The binder covered a largely helical surface of an Arc family DNA-binding protein from Acinetobacter, where charged and polar side chains bordered a hydrophobic patch. All structures and binding effects described here were computed rather than measured, and may be mistaken.

Target sequence: MTNTNDGEPISPQYSLRLPIELREKLTNAAKNNSHSLNKEIITRLEQSLILEKCPECVKYLQTVKNHEKIFEEQYKMFEELNKRDTE

Starting nanobody (VHH) sequence: QVQLVESGGGLVQAGGSLRLSCAASGRTVSTLTIGWFRQAQGKEREFVATILARSGRTYYTNSVKGRFTISRDDATNTVYLQMNSLKPEDTAIYYCAADDDKHDYIPIGPYAYDYWGQGTQVTVSS

Computed backbone of the complex, before any changes:
């Protein structure tokens, strides 16, 4: 499904029952990524299917993700230091 | 609301080079994760490359790594895809896409992207 911005879904709905702990993890991930739980689930399933076709991509993708995580941690630390300086 | 316009497509001989442009409006391009996707006739849209919001970190699909370079110019609010050593299998409609979410992952699937351009045709002749 291509994304549509007309406010009308073109995909059929499917009800998914999630174990409580998994739902909590995905809800927290969605919040950290600033999008809905539905989008979090869809994008994770999509990437899983894509990576099945390219298992060698997994290590490269993980390396890029780890570098991005370090960037975000450094940025958060910078924000905390600036908050102290203004208090 | 983000709008994206691709340009720079055309016909090029194998081994040649082409630079695609993705001009963004509505948001500063450095606040967006911009991806390039391509769709060959009869095939699904596939990931090519992305440049992440803020950090500018890049990721490429294996078939283009070392040949294609994605870059960002904040002054013109434009993302570029420099395509070198082009092959006939690179023939496709190329789309730029934008995602304004914050990510703790690298979005390689089209469903991660909320905004799309109309596409520009790239044809590589043998």
């Amino acid at each position: 499904m291509t994304n549509t911005n007309d406010g009308e879904p073109i995909s059929p709905q499917y009800s998914l029952r999630l174990p409580i702990e998994l739902r909590e993890k995905l809800t927290n991930a969605a919040k950290n990524n600033s999008h809905s739980l539905n989008k979090e689930i869809i994008t994770r399933l999509e990437q899983s299917l894509i990576l099945e076709k390219c298992p060698e991509c997994v290590k490269y993708l993980q390396t890029v993700k780890n570098h991005e995580k370090i960037f975000e941690e450094q940025y958060k630390m910078f924000e905390e230091l600036n908050k102290r300086d203004t208090e | 609301q983000v709008q994206l316009v691709e340009s720079g497509g055309g016909l090029v001989q194998a081994g040649g080079s082409l630079r695609l442009s993705c001009a963004a409006s509505g948001r500063t391009v450095s606040t967006l994760t911009i991806g390039w996707f391509r769709q060959a006739q009869g095939k699904e849209r596939e990931f090519v490359a992305t440049i992440l919001a803020r950090s500018g970190r890049t990721y490429y699909t294996n078939s283009v790594k070392g040949r294609f370079t994605i870059s960002r110019d904040d002054a013109t609010n434009t993302v570029y895809l420099q395509m070198n050593s082009l092959k006939p299998e690179d023939t496709a409609i190329y789309y730029c896409a934008a995602d304004d979410d914050k990510h703790d992952y690298i979005p390689i699937g089209p469903y991660a992207y909320d905004y799309w351009g109309q596409g520009t045709q790239v044809t590589v002749s043998s």

Residues are numbered sequentially along each chain, not by an antibody scheme. The nanobody's CDR2 lay along the target helix running from Tyr60 to Glu72. Its CDR3 covered target residues Asn33 to Leu51 and reached across to Leu61 and Val64. Each candidate was made by mutating the best design so far, initially the starting nanobody, and was compared with it.

## Candidate 1: L52S

Leu52 in CDR2 packed against the target's Glu68. With L52S, predicted affinity decreased sharply, and the mutation was dropped. No reliable binding pose emerged. The small, polar serine probably could not replace leucine's nonpolar contact with the glutamate's carbon chain.

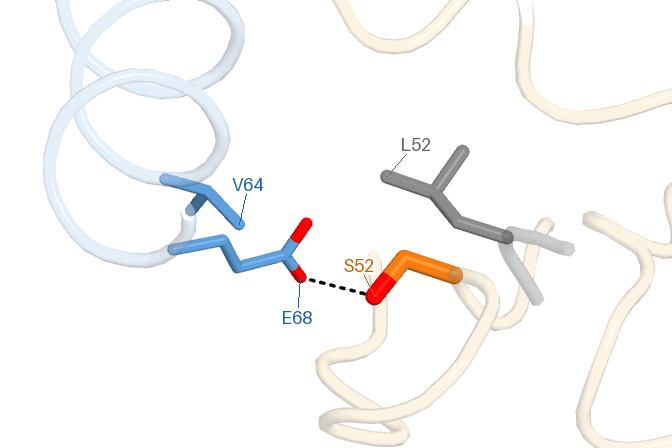
L52S near target Val64 and Glu68, with the old side chain gray, the new one orange and target residues blue. In every panel, a dashed line is a polar contact in that particular model; the discussion ignores those that don't recur across predictions.

## Candidate 2: D104Y

Asp104 in CDR3 made a backbone hydrogen bond to target Asn33. The predicted effect of D104Y was strongly negative, and aspartate was kept. The complex could not be modelled with confidence. A backbone contact does not explain this, though the site may need a small or acidic side chain.

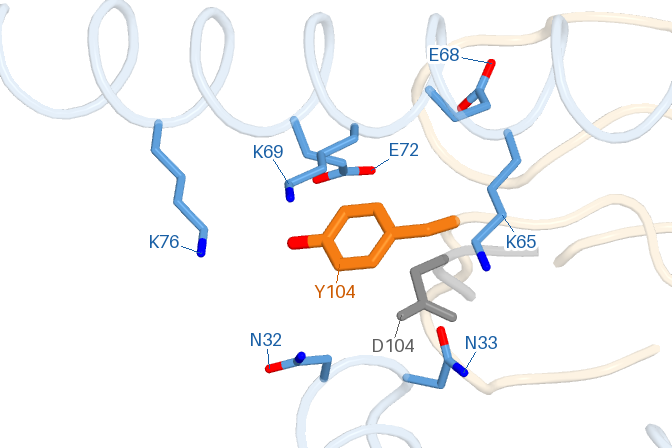
D104Y with target residues including Asn32, Asn33 and Lys65.

## Candidate 3: A53R

Ala53 in CDR2 only grazed target Glu68. A53R left predicted affinity essentially unchanged and was not adopted. The arginine brushed target Glu68 and Glu72 without forming a salt bridge, while binder Asp99 lost its salt bridge to target Lys39. Opposite charges nearby apparently brought no net gain.

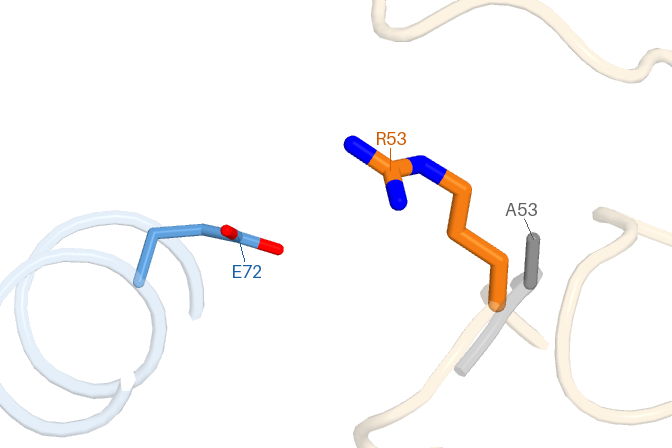
A53R beside target Glu72.

## Candidate 4: Y59F + D101N

Tyr59 in CDR2 rested on target Tyr60 and Leu61. Asp101 in CDR3 packed and hydrogen-bonded with target His35 and formed a salt bridge with Lys39. Together, Y59F + D101N greatly decreased predicted affinity and were discarded. The pose became uncertain. Losing the charge that paired with Lys39 is a plausible cause, but neither mutation was tested alone.

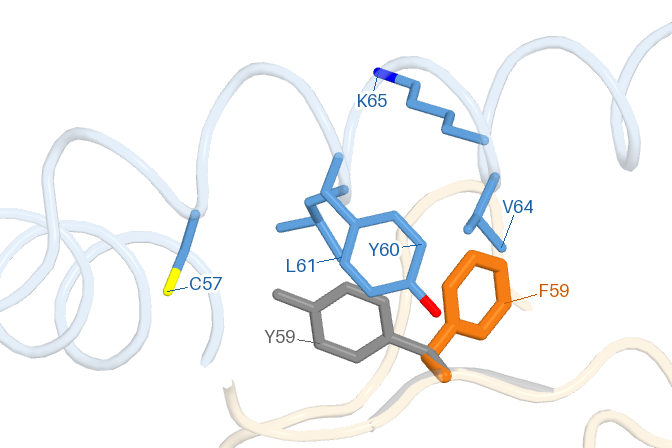
Y59F, superimposed on the earlier design's pose, near target Tyr60, Leu61 and Val64.

## Candidate 5: D104L

D104L placed leucine at the CDR3 position whose backbone bond reached target Asn33. Predicted affinity fell steeply, so Asp104 again remained. No dependable pose was found. Since both leucine and tyrosine fared poorly, a larger, uncharged side chain seemed ill suited to this polar region.

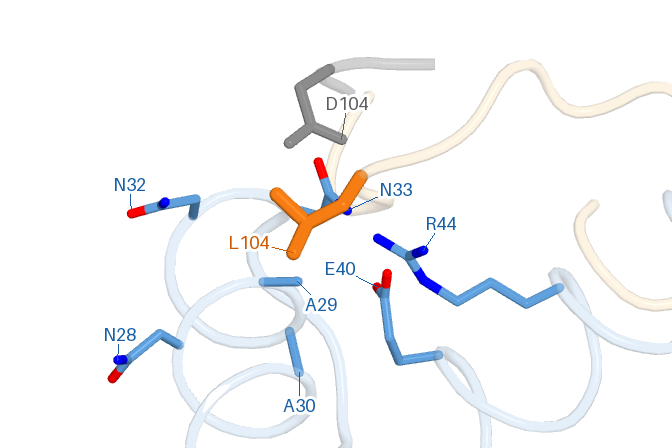
D104L, superimposed on the earlier design's pose, near target Asn33, Glu40 and Arg44.

## Candidate 6: R57K + K102N

Arg57 in CDR2 lay against target Val64 and His67 and formed a salt bridge with Glu68. Lys102 in CDR3 shared a backbone-to-backbone hydrogen bond with target Asn33. R57K + K102N had a large negative predicted effect and was set aside. The binder could not be placed reliably. Lysine preserves charge but lacks arginine's flat end group, which may have mattered for packing, although K102N could also have been responsible.

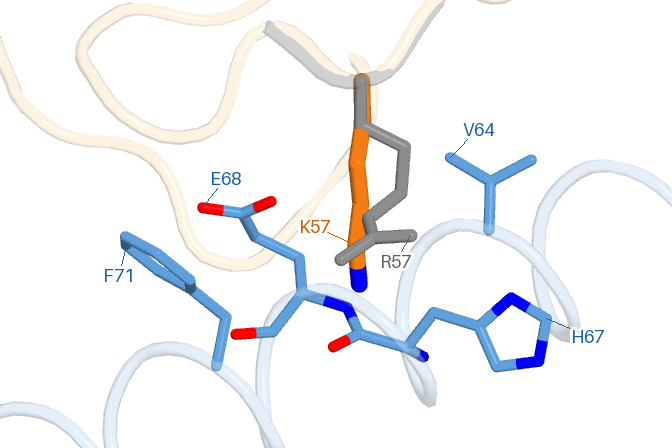
R57K, superimposed on the earlier design's pose, near target Val64, His67 and Glu68.

## Candidate 7: R57Y + Y59V

R57Y + Y59V changed two CDR2 residues: the arginine touching target Val64, His67 and Glu68, and the tyrosine touching target Tyr60 and Leu61. Predicted affinity increased greatly, and this candidate became the best design so far.

Tyr57 packed against target His67 and Glu68, giving up the salt bridge. Val59 kept both earlier contacts and added target Val64. Elsewhere, binder Tyr60 and His103 gained backbone hydrogen bonds to target Tyr60 and Lys65, respectively, and binder Tyr105 packed against target Arg44. Three binder contacts disappeared: Arg54 packing on target Phe71, the Ser55 hydrogen bond to Glu68, and the Asp99 salt bridge to Lys39. A flat ring and a compact hydrophobic residue may have seated CDR2 better on the helix, but their contributions could not be separated.

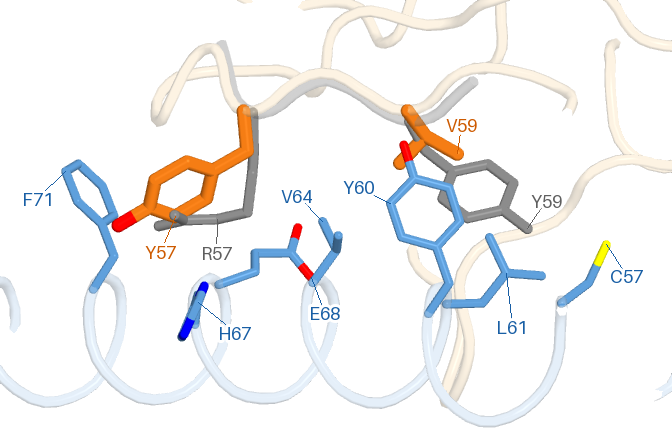
R57Y + Y59V with target Tyr60, Leu61, Val64, His67 and Glu68.

## Candidate 8: V59W + P107S

Val59 now contacted target Tyr60, Leu61 and Val64, while Pro107 in CDR3 scarcely reached target Gln47. The predicted effect of V59W + P107S was strongly negative, and both were rejected. The modelled pose was unreliable. Tryptophan may have crowded the helix, or removing proline may have loosened CDR3.

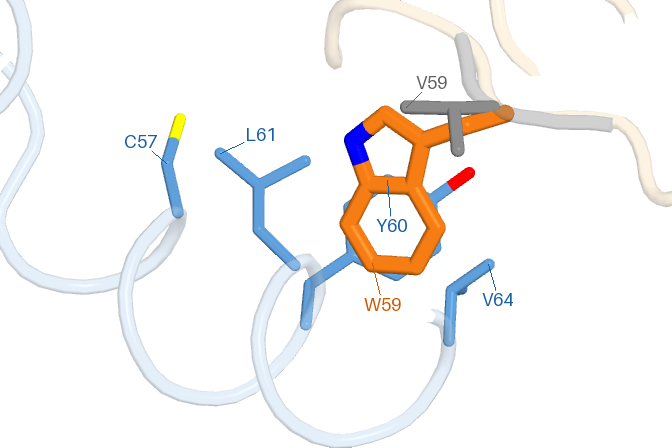
V59W, superimposed on the earlier design's pose, near target Tyr60, Leu61 and Val64.

## Candidate 9: I108P + Y111F

In CDR3, Ile108 packed against target Ile50 and Leu61, with a backbone hydrogen bond to Gln47. Tyr111 packed against target Ile42 and Glu46, with a backbone bond to the latter. I108P + Y111F caused a large decrease in predicted affinity and was not retained. No convincing pose remained. Proline restricts the backbone and removes its amide hydrogen, so it may have disturbed the loop, though the lost tyrosine hydroxyl could also have mattered.

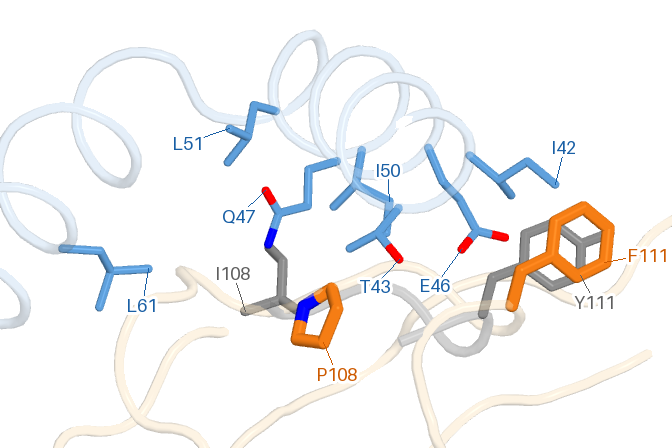
I108P + Y111F with target Ile42, Glu46, Gln47, Ile50 and Leu61.

## Candidate 10: Y57M + G109Y

Tyr57 lay against target His67 and Glu68, and Gly109 in CDR3 lightly touched target Glu46, Gln47 and Ile50. Predicted affinity dropped markedly with Y57M + G109Y, and neither was kept. The binder's position was poorly defined. Methionine may have packed less well than the ring, or the glycine site may have lacked room for tyrosine.

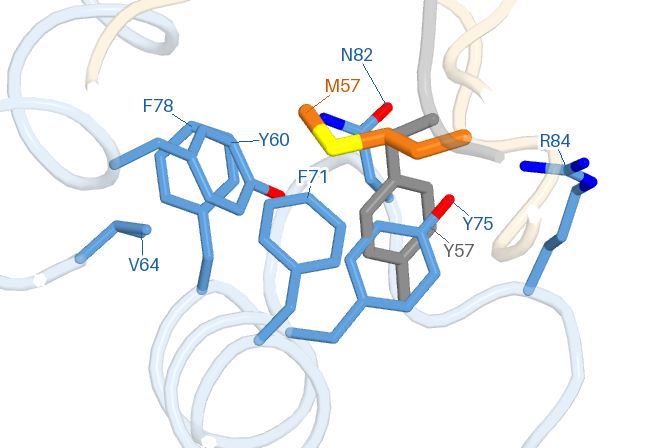
Y57M with target residues including Tyr60, Val64 and Phe71.

## Candidate 11: Y105F + I108F

Tyr105 in CDR3 hydrogen-bonded to target Thr43 and packed against Arg44 and Gln47. Ile108 contacted target Gln47, Ile50 and Leu61. For Y105F + I108F, the predicted effect was large and negative, leaving the best design so far unchanged. No trustworthy pose resulted. The missing hydroxyl at 105 and the added bulk at 108 were both possible causes.

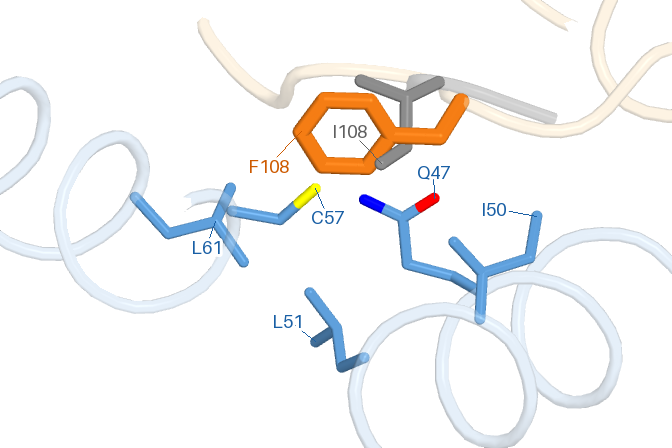
I108F near target Gln47, Ile50, Leu51 and Leu61.

## Candidate 12: V59I + K102S

Val59 sat against target Tyr60, Leu61 and Val64, and Lys102 by now packed against target Asn33. V59I + K102S sharply decreased predicted affinity and was abandoned. The pose was again uncertain. Serine may have been too short to maintain the Asn33 contact, but an effect of isoleucine's extra carbon could not be excluded.

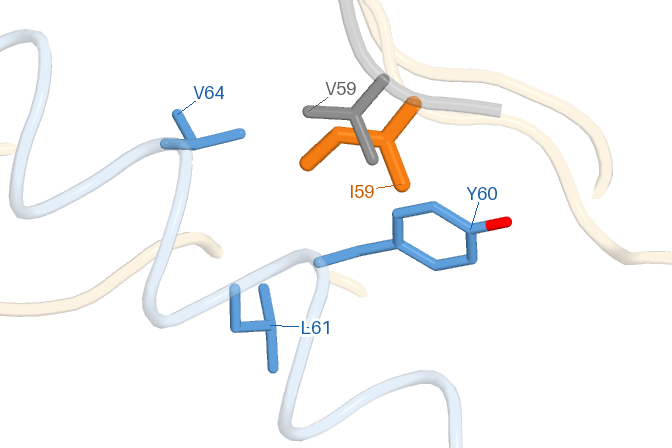
V59I near target Tyr60, Leu61 and Val64.

## Candidate 13: A53R

A53R was applied to the design carrying Tyr57 and Val59, in which Ala53 had no consistent target contact. The predicted effect was positive, and the candidate became the best design so far. Arg53 itself only skimmed target Glu72, but binder Arg54 gained packing against target Tyr75, and binder Asp104 gained a hydrogen bond to target Asn33. The benefit was probably indirect and dependent on context, since the same mutation had been neutral in the starting design.

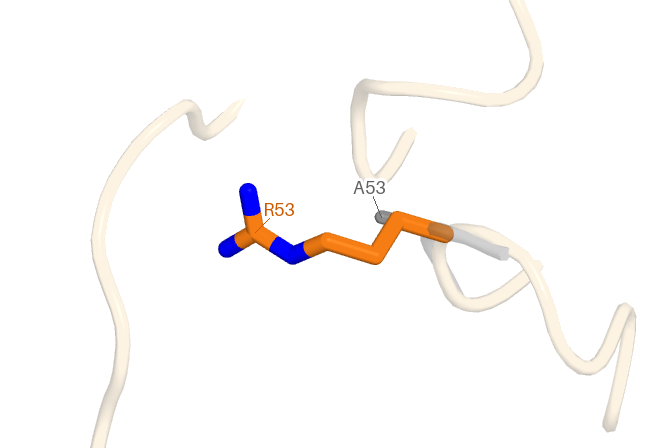
Close-up of A53R, with no target residue near enough to be drawn.

## Candidate 14: I108F

I108F alone replaced the isoleucine that packed against target Ile50 and Leu61 and made a backbone bond to Gln47. A steep decrease in predicted affinity followed, so Ile108 stayed. The complex had no well-defined pose. Hydrophobicity alone was evidently insufficient, and a rigid ring probably fitted this patch poorly. That could also account for candidate 11.

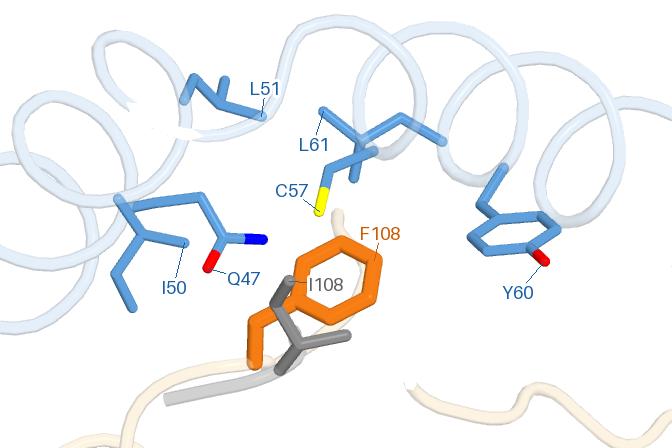
I108F with target Gln47, Ile50, Leu51 and Leu61.

## Candidate 15: D104S + I106L

At this stage Asp104 hydrogen-bonded to target Asn33 and formed a salt bridge with Arg44, despite the like charge of nearby Glu40. Ile106 in CDR3 packed against target Leu61, Val64 and Lys65, with a backbone bond to Gln47. D104S + I106L had a strongly negative predicted effect and was not carried forward.

The pose shifted, leaving Ser104 with only marginal contacts. Leu106 kept the Gln47 bond but packed against target Leu61 and Gln62. In CDR2, Leu52 moved onto target Leu61, Val64 and Lys65, while Ser55 and Tyr57 lost their packing. Either the lost salt bridge or the altered branching at 106 may have displaced the binder.

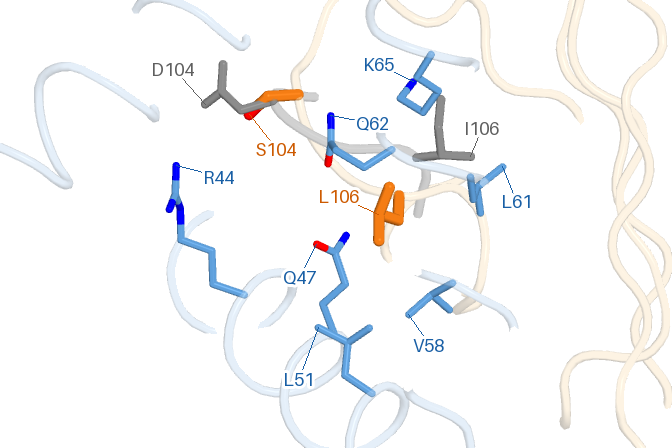
D104S + I106L with target Arg44, Gln47, Leu61, Gln62 and Lys65.

## Candidate 16: I106D

I106D substituted aspartate for the isoleucine resting on target Leu61, Val64 and Lys65. Predicted affinity decreased greatly, and the mutation was rejected. No pose could be assigned with confidence. Placing a charge against leucine and valine probably cost more than any attraction to the lysine could repay.

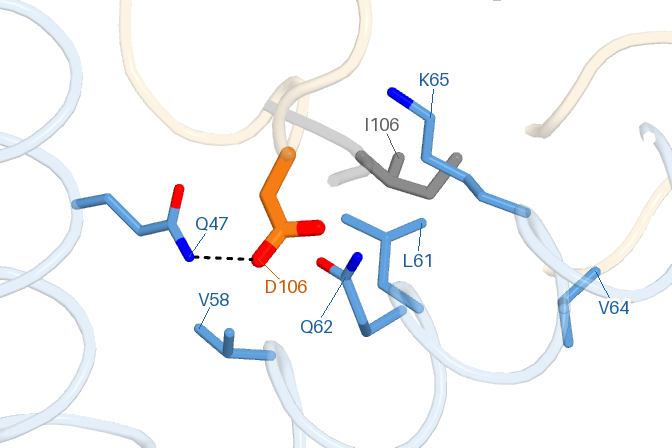
I106D near target Gln47, Leu61, Val64 and Lys65.

## Candidate 17: A112R

Ala112 in CDR3 made only faint contact with target Lys39, Thr43 and Glu46. The predicted effect of A112R was heavily negative, so alanine was retained. Arg112 made a backbone hydrogen bond to target Lys39, but the pose shifted. Binder Arg53 gained a salt bridge to target Glu68, while Leu52, Arg54 and Ser55 lost their previous packing partners. A long, positive side chain beside Lys39 may have forced the rearrangement.

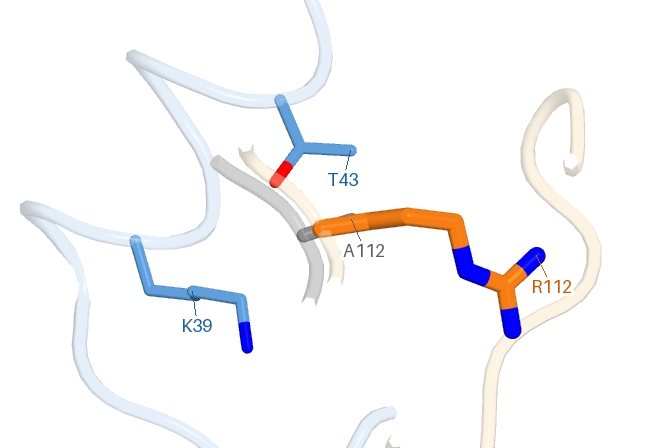
A112R beside target Lys39 and Thr43.

## Candidate 18: V59Y + I108R

Val59 packed against target Tyr60 and Val64, and Ile108 against target Ile50 and Leu61. With V59Y + I108R, predicted affinity was far lower, and the pair was discarded. A reliable pose was lacking. Arginine on the hydrophobic patch was a likely cause, although restoring tyrosine at 59 may have contributed.

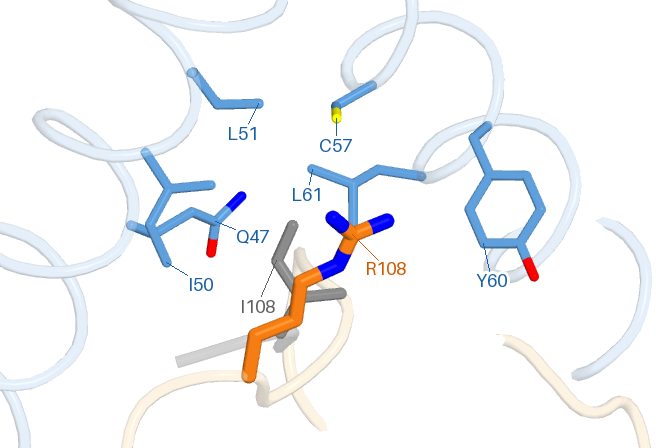
I108R near target Gln47, Ile50, Leu51 and Leu61.

## Candidate 19: S55I

Ser55 in CDR2 lay against target Phe71. S55I produced a large negative predicted effect and was not adopted. Ile55 packed against target Glu68 and Phe71, and binder Tyr57 gained contact with target Val64. However, binder Leu52, Arg54 and Asp104 lost contacts with target Glu68, Tyr75 and Asn33, respectively. The larger side chain apparently gained local packing at the expense of the wider fit.

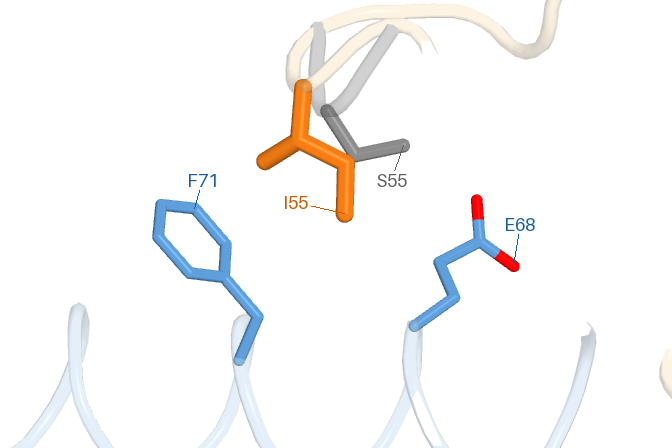
S55I beside target Glu68 and Phe71.

## Final design

The best design overall was candidate 13, carrying A53R + R57Y + Y59V. Its predicted affinity was far higher than that of the starting nanobody, and its interface was modelled with confidence.

Final sequence: QVQLVESGGGLVQAGGSLRLSCAASGRTVSTLTIGWFRQAQGKEREFVATILRRSGYTVYTNSVKGRFTISRDDATNTVYLQMNSLKPEDTAIYYCAADDDKHDYIPIGPYAYDYWGQGTQVTVSS

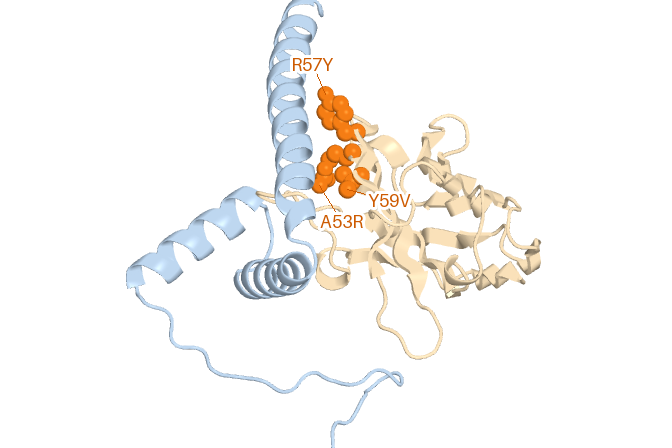
The final complex, with the target pale blue, the binder pale orange and side chains differing from the start shown as orange spheres.

## What the predictions favored

In CDR2, the predictions favored an aromatic residue at 57 against target His67 and Glu68, combined with a compact valine at 59 against target Tyr60 and Val64. They also favored leucine at 52 on target Glu68 and a small serine at 55 beside target Phe71. Arginine at 53 helped only once Tyr57 and Val59 were present.

In CDR3, the preferred residues at 106 and 108 were isoleucines, which covered target Ile50, Leu61 and Val64 while their backbones bonded to Gln47. Aspartate was favored at 104, near target Asn33 and Arg44. Binder Asp101 and Asp114 paired with target Lys39, and binder Tyr105 and Tyr111 lay along the target's Ile42 to Gln47 stretch, although none of these four was tested alone.

The predictions argued against charge on the hydrophobic patch, a ring at 108, large uncharged residues at 104, serine at 52, isoleucine at 55 and arginine at 112. Overall, they favored a close fit along the helices, with acidic binder residues facing the target's Lys39 and Arg44.